# Tuning an antibody against a BON domain protein

The target is a bacterial BON domain-containing protein, and the binder is an antibody Fv with a heavy chain (HC) and a light chain (LC). Nothing here is measured in a lab: every structure and every effect is a computer prediction.

Target sequence: MPSPITPFVDEAESLQIDDLTVENQTDRVSLYGSLALTRDKQGLARARELKALVDSVVAALEYDETLPDAVATKPPDQVPNPFG

Starting design: VH: EVQLQQSGPELVQPGASVKISCKTSGYTFTDFTMHWVKQSHGKSLEWIGGIYPGDGDTSYKQSFKDKATLTVDKSSSTAYMELNSLTSEDSAVYYCATRGLSYWGQGTLVTVSA VL: DILLTQSPAILSVSPGERVSFSCRASQSIRLWLHWFQQRINGSPRLLIEYASRLASGIPSRFSGSGSGTDFTLTINSVESEDIADYYCQQGSALPYTFGSGTKLEIK

Numbering runs sequentially along each chain, not by an antibody scheme. Binder residues are marked HC or LC, and the rest belong to the target.

The starting design sits across two neighboring patches. LC CDR-L1 and CDR-L3 lie along the target's N-terminal loop, from P2 to E13, with LC W32 reaching across to a helix. The HC meets the end of that helix, at E62 and Y63, and the loop beyond.

## Step 1: HC R99→V + LC Y50→N

Problem: HC R99 in CDR-H3 hydrogen-bonds to the backbone of target D64, while LC Y50 in CDR-L2 packs against T6, V9 and Y63. What do smaller side chains do here?

Solution: The pair is predicted to weaken binding greatly and is dropped. No reliable pose emerges. Valine cannot make arginine's hydrogen bond, and asparagine lacks tyrosine's broad ring, so either could be responsible.

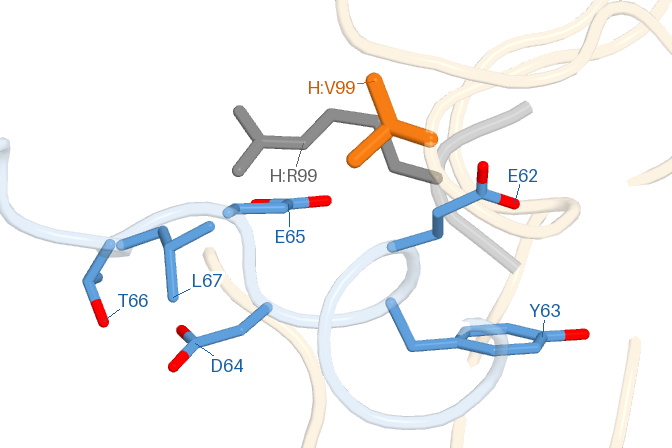
HC R99→V near target E62 to L67, with the old side chain gray, the new one orange and target residues blue. Here and below, any dashes link polar atoms that lie close in one sampled model; a bond that most other predictions lack is treated as absent in the text.

## Step 2: HC G100→M

Problem: HC G100 in CDR-H3 only grazes target E62 and Y63. How does a side chain fare there?

Solution: Computed binding goes down sharply, so glycine stays. The model cannot place the variant with confidence. There may be no room beside the helix, or the loop may need glycine's flexible backbone.

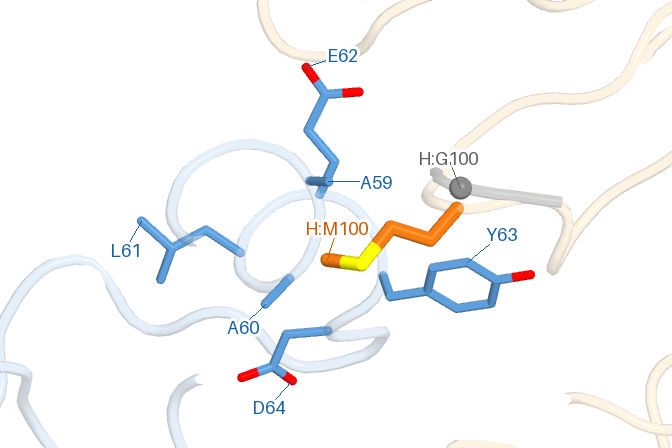
HC G100→M, laid onto the earlier design's pose, near target A59 to D64.

## Step 3: LC R30→G + LC S92→R

Problem: LC R30 in CDR-L1 packs on target P4 and I5, hydrogen-bonds to P4's backbone and forms a salt bridge with E13. LC S92 in CDR-L3 makes backbone hydrogen bonds with S3. What if the arginine changes loops?

Solution: This is predicted to destabilize the complex and is not kept. LC G30 makes no lasting contact, while LC R92 packs on P2 and bonds to S3's backbone. HC G100 gains a backbone bond to E62, but LC L31 and LC W32 lose their bonds to T6 and I5, suggesting a looser hold on the N-terminal loop.

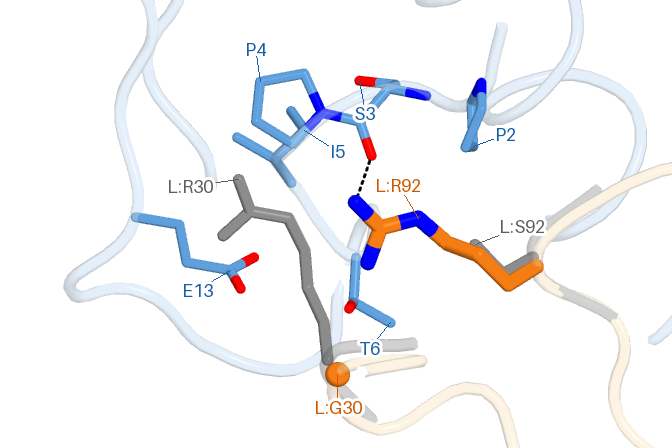
LC R30→G + LC S92→R beside target P2 to T6 and E13.

## Step 4: HC F32→Y + HC L101→P

Problem: HC F32 in CDR-H1 packs against target E62 and L67, and the backbone of HC L101 in CDR-H3 hydrogen-bonds to Y63. What follows from adding a hydroxyl and a proline?

Solution: The edits are predicted to weaken binding and are set aside. The pose is uncertain. Proline has no backbone NH and could reshape the loop, though the tyrosine may also contribute.

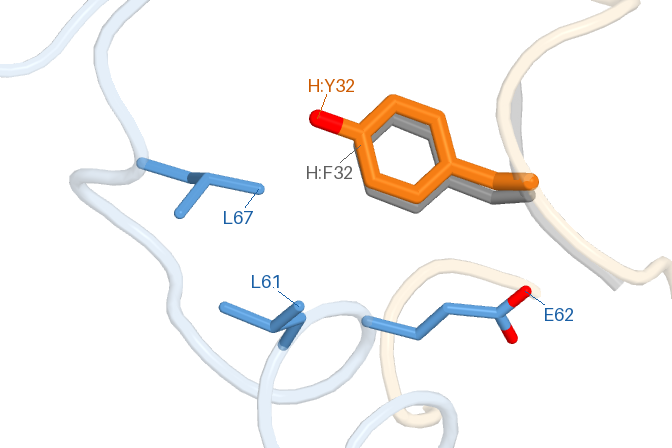
HC F32→Y near target L61, E62 and L67.

## Step 5: LC W32→R + LC Y96→A

Problem: LC W32 packs on target S3, T6, P7, S56, A59 and A60, and hydrogen-bonds to I5's backbone. LC Y96 in CDR-L3 just brushes A59. How much do these rings matter?

Solution: A large drop in computed binding rules out this pair. No dependable pose remains. Flexible, charged arginine is probably a poor substitute for a flat ring between loop and helix, and alanine may leave a cavity.

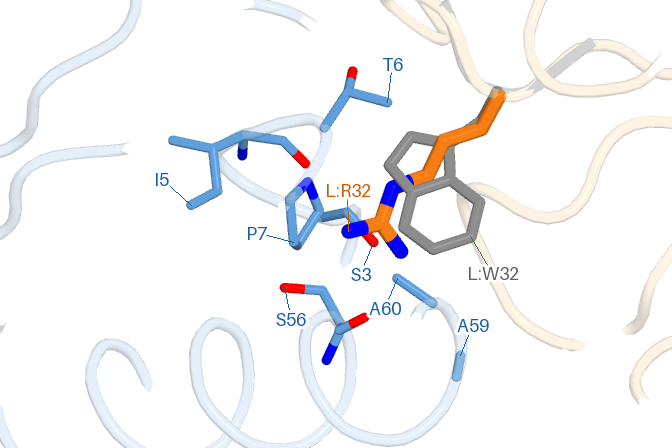
LC W32→R, laid onto the earlier design's pose, among target S3, T6, P7, S56, A59 and A60.

## Step 6: HC R99→I + LC Y50→S

Problem: HC R99 bonds to target D64's backbone, and LC Y50 covers T6, V9 and Y63. How do isoleucine and serine compare?

Solution: They are predicted to destabilize the complex severely, leaving the starting design in place. The model finds no convincing pose. As in step 1, a beta-branched residue arrives while the tyrosine ring goes, so the causes cannot be separated.

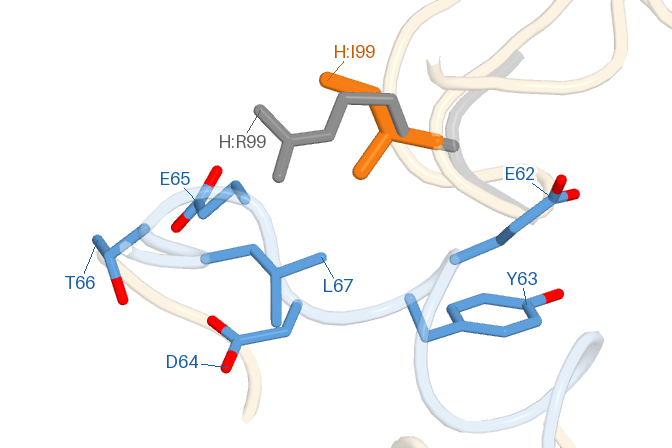
HC R99→I near target E62 to L67.

## Step 7: LC L31→T

Problem: LC L31 in CDR-L1 packs on target T6 and hydrogen-bonds to it through its own backbone. Does the side chain's identity matter?

Solution: Computed binding falls steeply, and leucine stays. The variant has no trustworthy pose. Shorter, more polar threonine may cover the target less well or disturb the backbone that makes the bond.

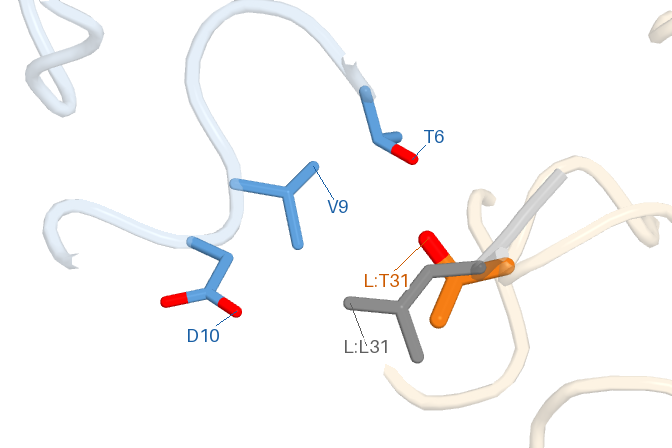
LC L31→T beside target T6, V9 and D10.

## Step 8: HC R99→F + HC S102→R

Problem: HC R99 bonds to target D64's backbone, while HC S102 hardly reaches Y63 and E65. What happens with a ring at the first position and arginine at the second?

Solution: The pair is predicted to strengthen binding and becomes the best design so far. HC F99 packs on E65. HC R102 forms a salt bridge with E65, packs on it and Y63, and bonds to Y63's backbone. HC Y103 gains a hydrogen bond to E65 and LC E49 packs on Y63, although HC L101 loses its bond. Surrounding E65 plausibly explains the gain, but neither edit is tested alone.

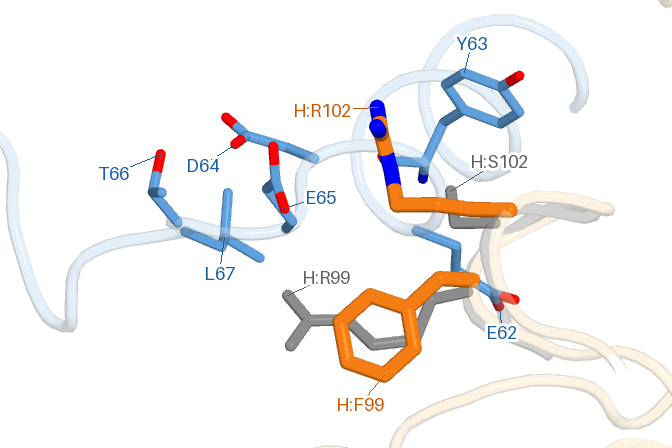
HC R99→F + HC S102→R near target E62 to L67.

## Step 9: HC T33→S

Problem: HC T33 in CDR-H1 hydrogen-bonds to target E62 through both backbone and side chain. What does its methyl group contribute?

Solution: Computed binding holds about steady, and threonine is retained. Serine makes both bonds, suggesting that the hydroxyl matters more than the methyl.

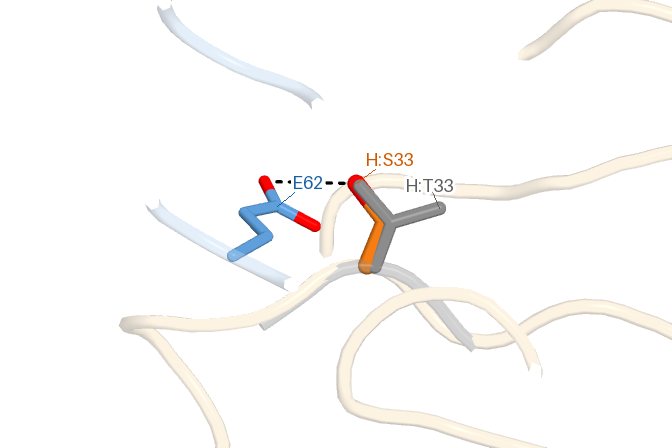
HC T33→S beside target E62.

## Step 10: HC T33→Y + LC R30→Q

Problem: HC T33 bonds to target E62, and LC R30 contacts P4, I5 and E13. How do a larger hydroxyl bearer and a neutral amide fare?

Solution: The combination is predicted to weaken binding drastically and is discarded. Its pose is unresolved. Tyrosine may crowd E62, and glutamine gives up the salt bridge, but their shares are unknown.

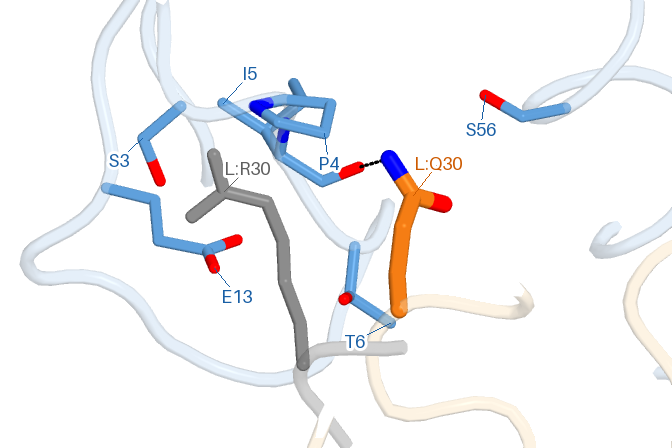
LC R30→Q near target S3 to T6, E13 and S56.

## Step 11: LC R30→H

Problem: LC R30 packs on target P4 and I5, bonds to P4's backbone and pairs with E13's charge. What does histidine do in its place?

Solution: Computed binding goes up, and the edit joins the best design so far. LC H30 keeps both P4 contacts, loses the I5 packing and meets E13 with a hydrogen bond. A salt bridge appears unnecessary, and the compact ring may reach both partners with less flexibility to lose.

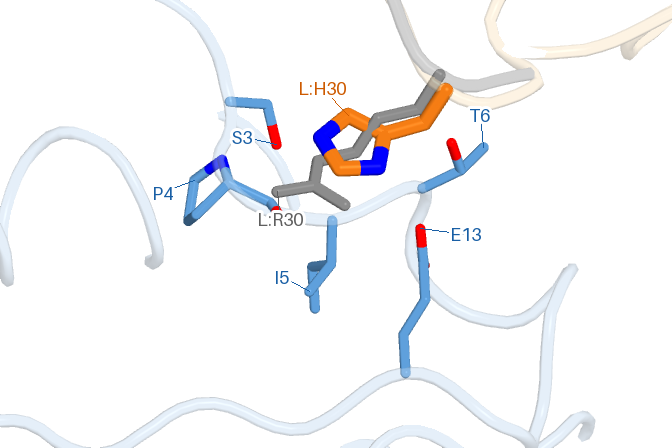
LC R30→H near target S3 to T6 and E13.

## Step 12: HC F32→R + LC Q27→W

Problem: HC F32 now packs only on target E62, and LC Q27 in CDR-L1 skims P2. What comes of changing both ends of the interface?

Solution: These edits are predicted to stabilize the complex, and both carry forward. HC R32 still packs on E62 and adds hydrogen bonds to the backbones of E62 and D64. LC W27 packs on P2, while LC L46 loses contact with Y63. Arginine suits an acidic helix end and aromatic rings suit proline, so either edit could help.

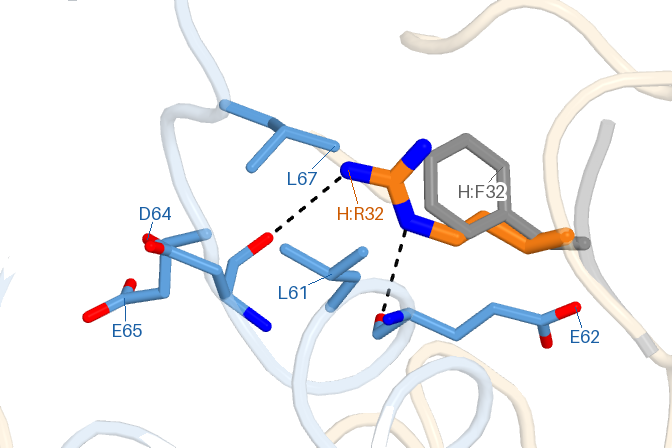
HC F32→R near target L61, E62, D64, E65 and L67.

## Step 13: LC H30→I + LC W32→Q

Problem: LC H30 hydrogen-bonds to target P4 and E13, while LC W32 spans the N-terminal loop and the helix. What if both rings are replaced?

Solution: Computed binding goes down, so both rings stay. LC I30 only packs on I5. LC Q32 bonds to S3 and I5's backbone and packs on T6, but misses the helix. LC L31 also loses V9 and D10. The new bonds apparently cannot repay these losses.

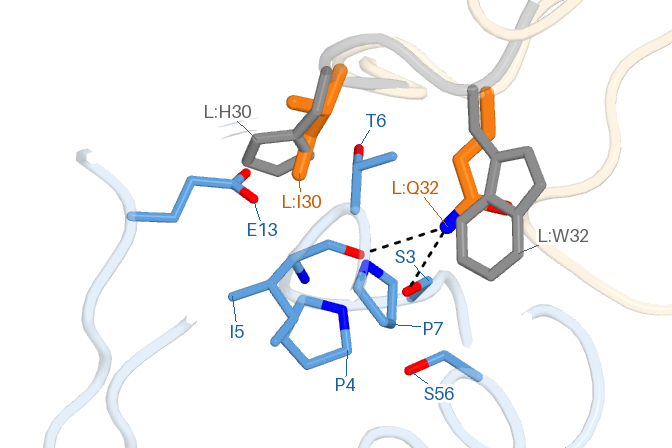
LC H30→I + LC W32→Q near target S3 to P7, E13 and S56.

## Step 14: HC Y52→H + LC S56→R

Problem: HC Y52 in CDR-H2 lies at the fringe of target E62, as LC S56 in CDR-L2 does at E65. What do histidine and arginine offer these acids?

Solution: Predicted binding is essentially unchanged, and neither edit is kept. HC H52 remains peripheral, while LC R56 forms a salt bridge with E65. That bridge may add little because HC R102 already supplies one.

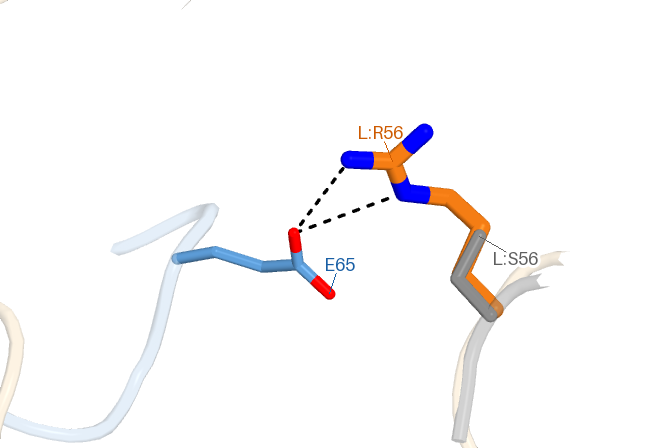
LC S56→R beside target E65.

## Step 15: LC I29→S

Problem: LC I29 in CDR-L1 makes only glancing contact with target T6. What does a small polar residue do there?

Solution: The edit is predicted to destabilize the complex greatly and is dropped. LC S29 merely grazes S3, and LC L31 loses its bond to T6 and its packing on T6 and V9. Isoleucine probably braces the loop from within.

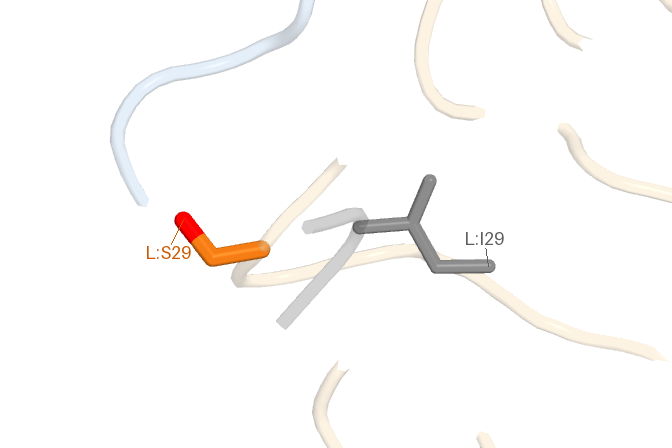
LC I29→S, with no target residue close enough to be drawn.

## Step 16: HC R32→K + LC S56→K

Problem: HC R32 packs on target E62 and bonds to the E62 and D64 backbones, while LC S56 scarcely meets E65. How does lysine serve at each?

Solution: Computed binding stays about level, so the best design so far stands. HC K32 reproduces arginine's contacts, and LC K56 stays marginal. Either long, positive side chain seems to fit HC position 32.

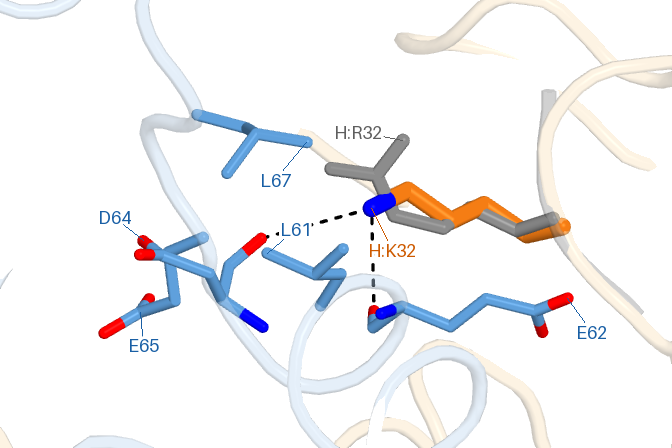
HC R32→K near target L61, E62, D64, E65 and L67.

## Step 17: HC Y103→N + LC S92→Y

Problem: HC Y103 in CDR-H3 hydrogen-bonds to target E65, and LC S92 bonds to S3's backbone. What follows from shrinking one and enlarging the other?

Solution: Binding is predicted to weaken substantially, and the pair is rejected. Both new residues lose those bonds. LC W27 also loses P2, LC H30 loses E13, and LC L31 loses V9. Asparagine is probably too short, and tyrosine may push the N-terminal loop away.

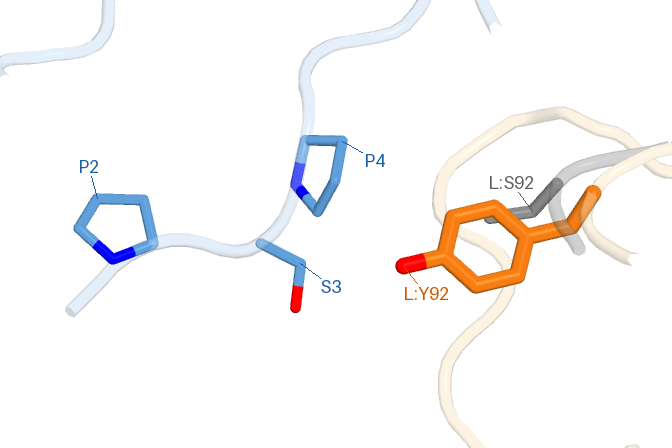
LC S92→Y beside target P2, S3 and P4.

## The final design

The best design overall comes from step 12 and carries HC F32→R + HC R99→F + HC S102→R + LC Q27→W + LC R30→H. It is predicted to bind far more strongly than the start, with a confidently modelled interface.

Final design: VH: EVQLQQSGPELVQPGASVKISCKTSGYTFTDRTMHWVKQSHGKSLEWIGGIYPGDGDTSYKQSFKDKATLTVDKSSSTAYMELNSLTSEDSAVYYCATFGLRYWGQGTLVTVSA VL: DILLTQSPAILSVSPGERVSFSCRASWSIHLWLHWFQQRINGSPRLLIEYASRLASGIPSRFSGSGSGTDFTLTINSVESEDIADYYCQQGSALPYTFGSGTKLEIK

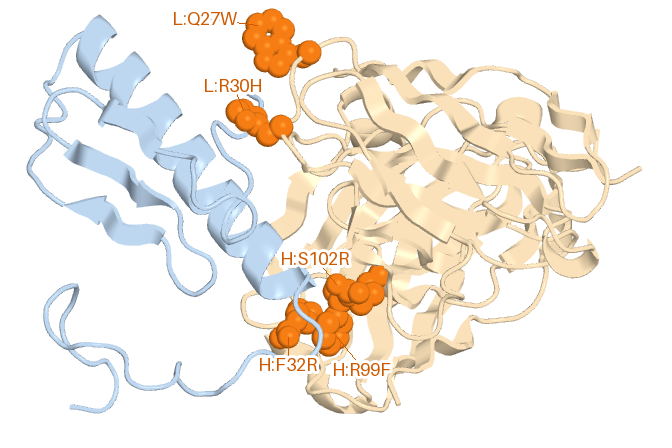
The whole final complex, with the target pale blue, the binder pale orange and side chains that differ from the start as orange spheres.

## What this target wants

At the acidic helix end, the predictions favor long, positive side chains and hydrogen-bond donors: arginine or lysine at HC 32, threonine or serine at HC 33, and HC F99, HC R102 and HC Y103 together around target E65. Extra positive charge at LC 56 shows no clear benefit.

Along the N-terminal loop, they favor rings and hydrophobic packing: LC W27 on target P2, LC H30 between P4 and E13, LC L31 on T6 and V9, and LC W32 and LC Y50 linking loop to helix. Small LC S92 pairs with S3's backbone.

The clearest things to avoid are bulk at HC G100 and small polar replacements for LC I29 or LC L31, each tested alone. Paired edits also argue, less directly, against removing the LC W32 or LC Y50 rings, enlarging HC T33 or LC S92, and placing proline at HC 101.